The target was a PepSY domain-containing protein from Streptomyces. Its binding site lay across a set of β-strands and the loops and helices beside them, and the binder was a nanobody. All structures and outcomes described here were computed predictions, untested by experiment.

Target sequence: MRRIDSEQARQIVESGQVMPREELERIAAARHPARQDVLGFEYGEDETAPGRYRFAVEVEDAAGVVWWIELNAHTGEILEEDNSANR

Starting nanobody: QVQLVESGGGLVQAGGSLRLSCAASGSDLRRYAVGWYRQAPGKQRELVAAIAGRRIKNYADSVKGRFTISRGNAKNTVYLQMNSLSVEDTAVYYCAAGPSDGVDDISNEDLIDYWGQGTQVTVSS

Predicted structure:
Amino acid sequence: MRRIDSEQARQIVESGQVMPREELERIAAARHPARQDVLGFEYGEDETAPGRYRFAVEVEDAAGVVWWIELNAHTGEILEEDNSANR
Amino acid sequence: QVQLVESGGGLVQAGGSLRLSCAASGSDLRRYAVGWYRQAPGKQRELVAAIAGRRIKNYADSVKGRFTISRGNAKNTVYLQMNSLSVEDTAVYYCAAGPSDGVDDISNEDLIDYWGQGTQVTVSS
Repeated sequence: MRRIDSEQARQIVESGQVMPREELERIAAARHPARQDVLGFEYGEDETAPGRYRFAVEVEDAAGVVWWIELNAHTGEILEEDNSANR
Repeated sequence: QVQLVESGGGLVQAGGSLRLSCAASGSDLRRYAVGWYRQAPGKQRELVAAIAGRRIKNYADSVKGRFTISRGNAKNTVYLQMNSLSVEDTAVYYCAAGPSDGVDDISNEDLIDYWGQGTQVTVSS
């Protein structure tokens, strides 16, 4: 996914194209019950499908494992997740 | 209450490499977005690299492909690897820490919570 900046992200959220950050973070946190902290996030555009957006977020679960989670920004569906950043 | 201390600066020949370190006392840097700023004589201070989490990174166009920001294994360290240095990279480099809302927020100096004292990088031709 190609990262989009905060202004572009605001525009696509305000237009109703994608879910807001808080809702997408909530979905990610429910997947990996966390210590409540998001370590970082970004919106991005799918490189193979212009106009299709993703939301990436890093969360730390209760065991201290850091997860990278990519969601469909339009629907909240979890598309990818991995914990390789812990290595 | 958080102190940021930069190290690793110095004199290097053009084409050379340096690795800067930013170490924190008093807090866990993983909860902050961290950026490296630089200021050359007579120029405005500029953000050169930023990191949020472990994988969310942004770079100034002038350093893309040459500089790499990363977090250390310890909770309290961020690095800037600087390769292919040129005279234009000569500056005082500052570590900055601010809210973890994303790497774009660290580019706003008004949102920065903590600054280091700076470390000098001098690139000779």

The target's strands offered a largely nonpolar surface made of L39, G40, F41, V66 and W68, together with the acids E42, E58, E60 and D82. Its R3, R21 and R35 added positive charge.

The first mutant carried I56->W in CDR2, where the isoleucine had rested against target G40, F41, E42 and W68. It ranked lower than the start. No reliable binding pose emerged, suggesting that the indole was too bulky for this spot.

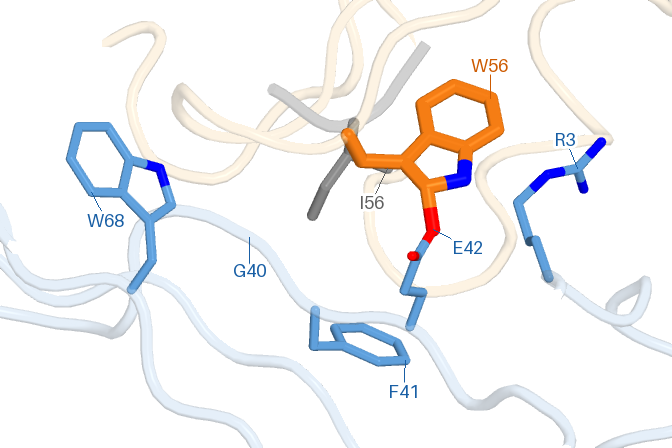
I56->W beside target G40, F41, E42 and W68, with the old side chain gray, the new one orange and target residues blue. Throughout, dashed lines are the polar contacts of just the one model drawn; the text counts only contacts that most of the models share.

R55->S/D104->Y replaced two charged residues. R55 in CDR2 had lain against target E58 and W68 and paired with D82, while D104 in CDR3 had paired with target R3 and hydrogen-bonded to S6. The mutant ranked lower. It could not be placed with confidence, plausibly because both salt bridges were removed, though neither substitution could be blamed alone.

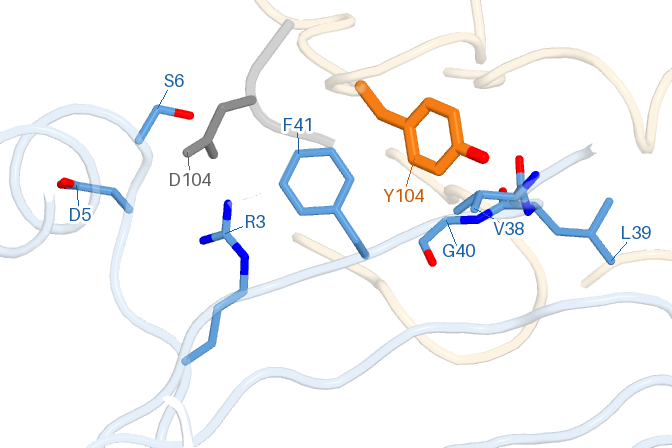
D104->Y laid onto the earlier pose, near target R3, D5 and S6.

In R31->T/D101->F, the CDR1 arginine had touched target L39 and paired with E60, close to the like-charged R35. The CDR3 aspartate had paired with target R21 and touched F41. The ranking hardly moved, and the start was retained. T31 only grazed the target, F101 lay against target R21 and F41, and binder D105 gained a salt bridge to target R10, so gains may have offset losses.

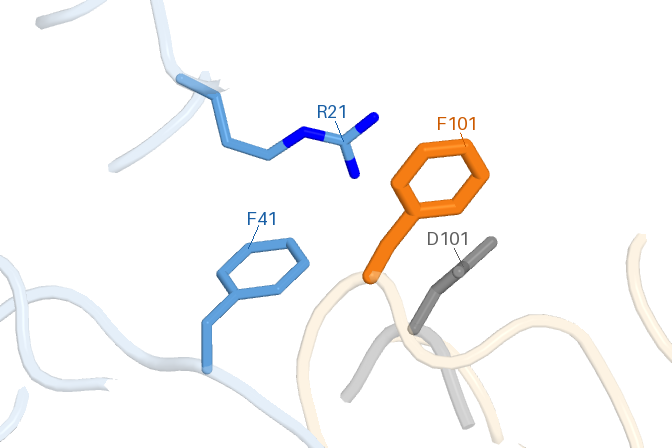
D101->F with target R21 and F41.

R54->Y changed a CDR2 residue whose backbone had hydrogen-bonded to target E58. This mutant ranked far higher and became the running best. The tyrosine kept that bond and added packing against target V66, A85 and N86. Its broad ring probably covered this uncharged patch better than a flexible, charged arginine could.

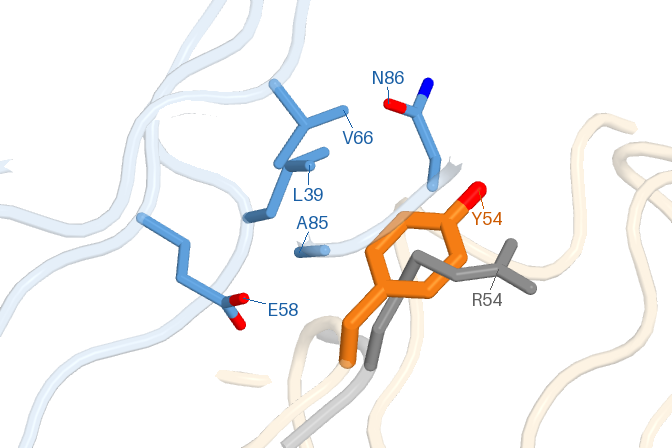
R54->Y among target E58, V66, A85 and N86.

R30->I/N58->K/D101->K then altered all three CDRs. R30 had formed a salt bridge with target E60, N58 had touched target R3, and D101 had paired with target R21. The combination ranked higher and was carried forward. In a shifted pose, I30 brushed target L39, K58 bonded to the backbone of target I4, and K101 packed against target V38 and F41 while bonding to both their backbones. Binder V103 also made a main-chain bond with target F41, and framework K75 paired with target E60. Backbone pairing along the strand may have outweighed the lost salt bridges, but no single substitution could take the credit.

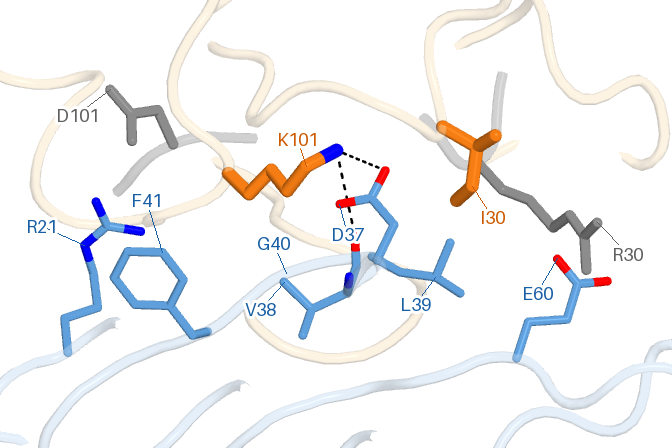
D101->K and R30->I with target R21, V38, L39, F41 and E60.

G53->R added a side chain in CDR2 where glycine had made a main-chain hydrogen bond with target L39. The result ranked far lower than the running best. No dependable pose was found, probably because the close approach of the two backbones left no room for arginine.

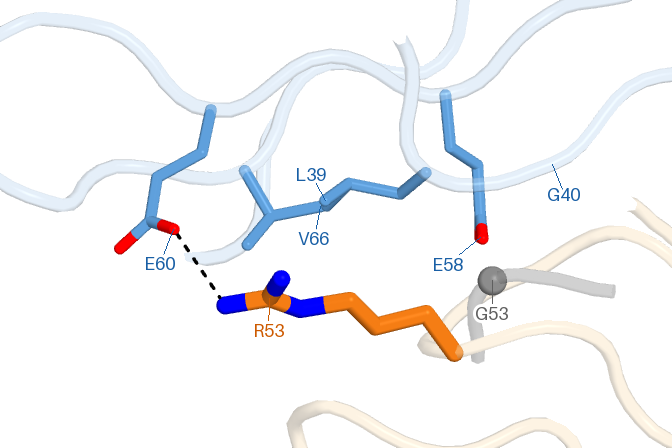
G53->R near target L39, G40, E58 and E60.

With I56->N, an amide replaced the hydrocarbon that now contacted target F41, E42 and E58. The mutant ranked far lower. Asparagine bonded to the backbone of target F41 and still touched E42, but no longer packed against F41 or E58. A hydrogen bond was apparently poor compensation for burying a polar group in place of a nonpolar one.

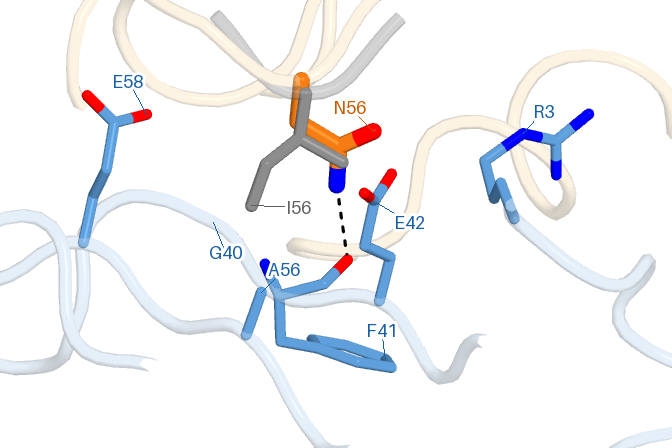
I56->N beside target F41, E42 and E58.

Y54->V shortened a residue that, in the running best, lay against target L39 and V66 and bonded through its backbone to E58. A lower ranking followed. As the pose shifted, valine kept the bond and touched target V66 and A85, but not L39. Nonpolar character alone seemed insufficient without the ring's reach.

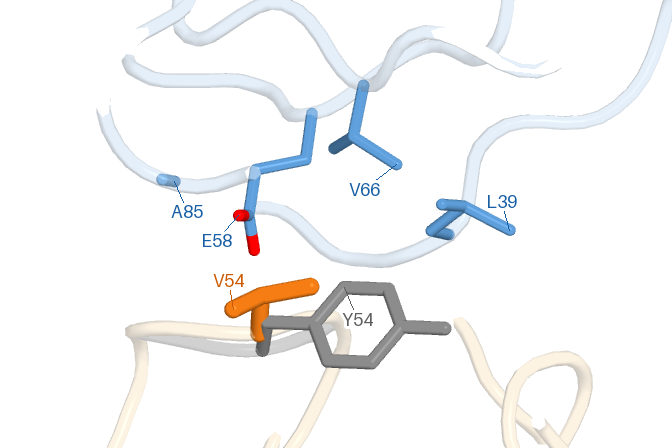
Y54->V with target L39, E58, V66 and A85.

R31->W/I56->N removed an arginine lying near the like charge of target R35, along with the isoleucine against target F41, E42 and E58. The pair ranked far lower. It yielded no trustworthy pose, and since I56->N alone had been very costly, the tryptophan's share remained unclear.

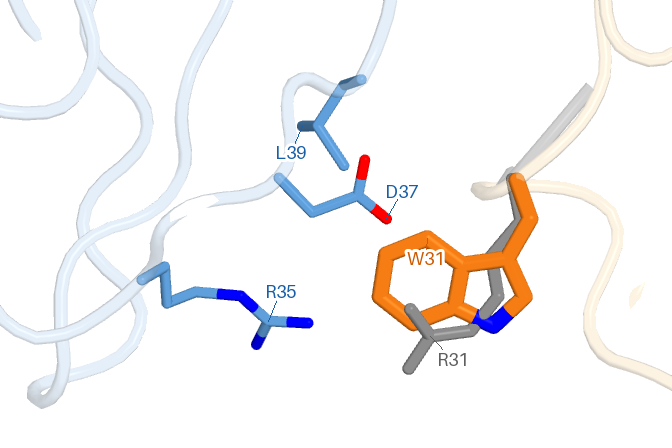
R31->W laid onto the earlier pose, near target R35, D37 and L39.

Y54->V/K101->W/S107->T exchanged the tyrosine on target L39 and V66, the lysine on target V38 and F41, and a CDR3 serine that skimmed target S6. This mutant ranked far lower. The pose moved, W101 scarcely reached target F41, T107 made no lasting contact, and binder V103 lost its main-chain bond. The fall exceeded that of Y54->V alone, perhaps because CDR3 no longer paired with the strand.

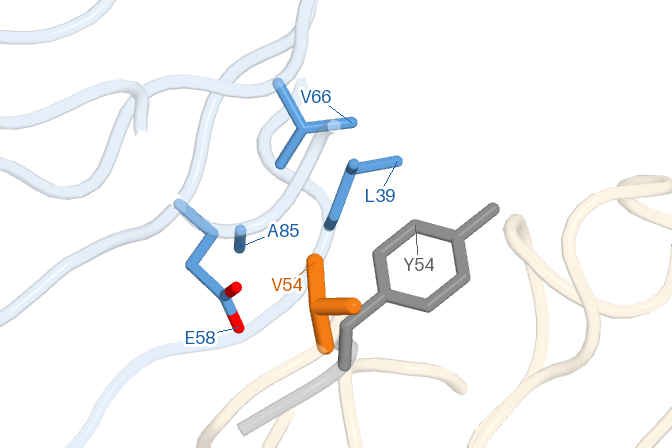
Y54->V in the triple mutant, with target L39, E58, V66 and A85.

I30->F enlarged a CDR1 residue that had only brushed target L39. It ranked lower. Phenylalanine did pack against target L39 and V66, but the pose shifted and binder Y54 lost its own contact with L39. The two rings may have competed for one patch.

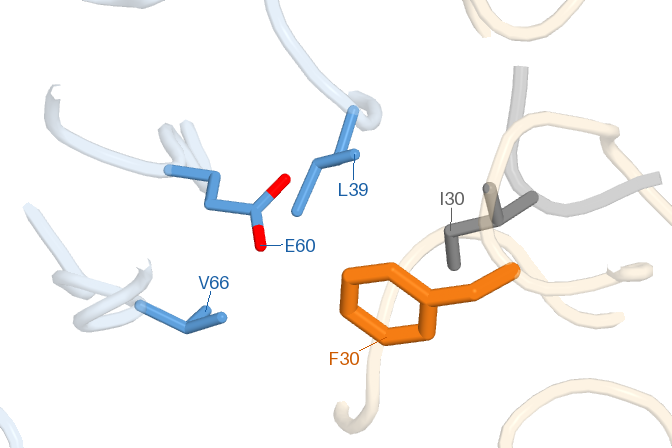
I30->F near target L39, E60 and V66.

G53->T put a small, branched residue in place of the glycine paired with the backbone of target L39. The ranking was far lower. As with arginine, no convincing pose resulted, which suggested that even a modest side chain obstructed the pairing.

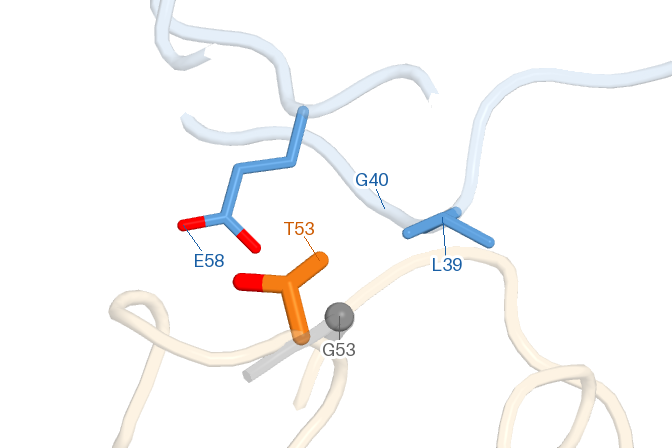
G53->T beside target L39, G40 and E58.

S100->E/G102->D placed acids at two CDR3 positions that had made only glancing contact with target F41. The mutant ranked higher and became the running best. D102 formed a salt bridge with target R3, hydrogen-bonded to S6 and packed against F41, whereas E100 found no steady partner. The contacts pointed to D102 as the likelier contributor, although it was not tested alone.

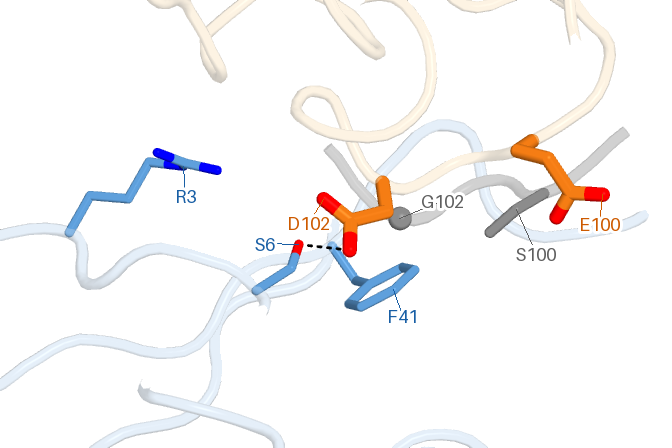
G102->D and S100->E with target R3, S6 and F41.

In R55->N/K101->R, the original arginine had lain against target E58 and W68 and paired with D82, and the lysine had run along target V38, L39 and F41. This combination ranked far lower. N55 bonded to target E58 and touched W68 but lost the salt bridge. R101 gained one with target D37 but gave up the packing and main-chain bond with F41. Either loss could have caused the fall.

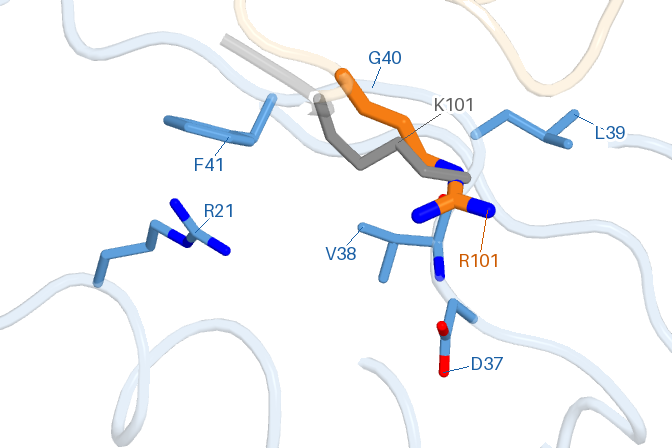
K101->R among target D37, V38, L39 and F41.

R31->G removed a side chain that by now hydrogen-bonded to target Q36 and the backbone of D37, touched L39 and paired with E60. The mutant ranked far lower. Glycine held no steady contact and may also have loosened CDR1. The earlier tolerance of threonine had come with a second substitution, and in a design where R31 was less extensively engaged.

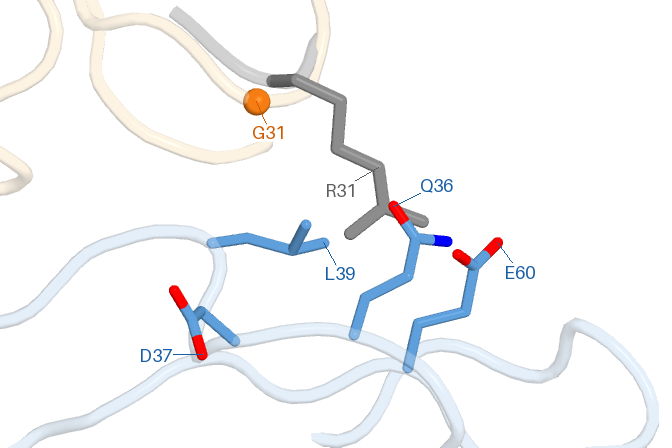
R31->G with target Q36, D37, L39 and E60.

K57->Y changed a CDR2 residue that had only grazed target R3. It ranked far lower. Tyrosine made the same faint contact, so the interface offered no explanation.

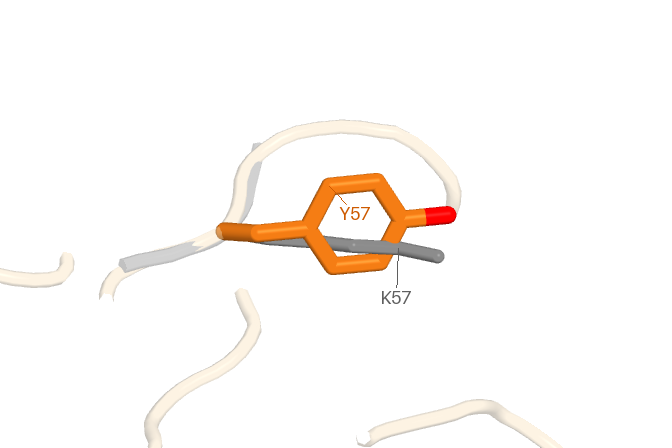
K57->Y, with no target residue close enough to be drawn.

The best design overall therefore carried R30->I/R54->Y/N58->K/S100->E/D101->K/G102->D. It ranked far higher than the start, and its interface was predicted with confidence.

Final nanobody: QVQLVESGGGLVQAGGSLRLSCAASGSDLIRYAVGWYRQAPGKQRELVAAIAGYRIKKYADSVKGRFTISRGNAKNTVYLQMNSLSVEDTAVYYCAAGPEKDVDDISNEDLIDYWGQGTQVTVSS

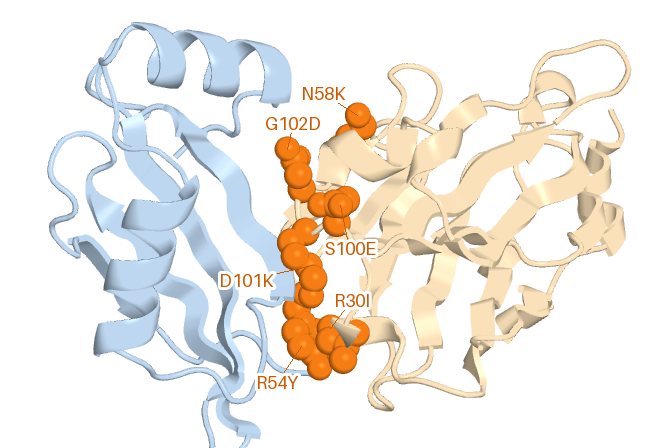
The final complex, with the target pale blue, the binder pale orange and side chains that differ from the start as orange spheres.

The predictions favored a binder whose CDR2 fitted closely against the target's strands. That meant glycine at 53 for backbone pairing with target L39, tyrosine at 54 over L39 and V66, arginine at 55 reaching target W68 and D82, and isoleucine at 56 against target G40 and F41. In CDR3, the preferred arrangement had lysine at 101 along target V38 to F41, with aspartates at 102 and 104 facing target R3 and S6. Binder R31 and K75 supplied positive charge opposite target E60, and isoleucine suited position 30 better than phenylalanine.

The predictions disfavored side chains at binder position 53, a small residue at 54, a bulky or polar one at 56, glycine at 31 and tyrosine at 57. Replacing binder R55, K101 or D104 also accompanied lower rankings, though only in combined mutants. Across the series, a new contact seemed to help chiefly when it preserved the backbone pairing and nonpolar packing at the center of the site.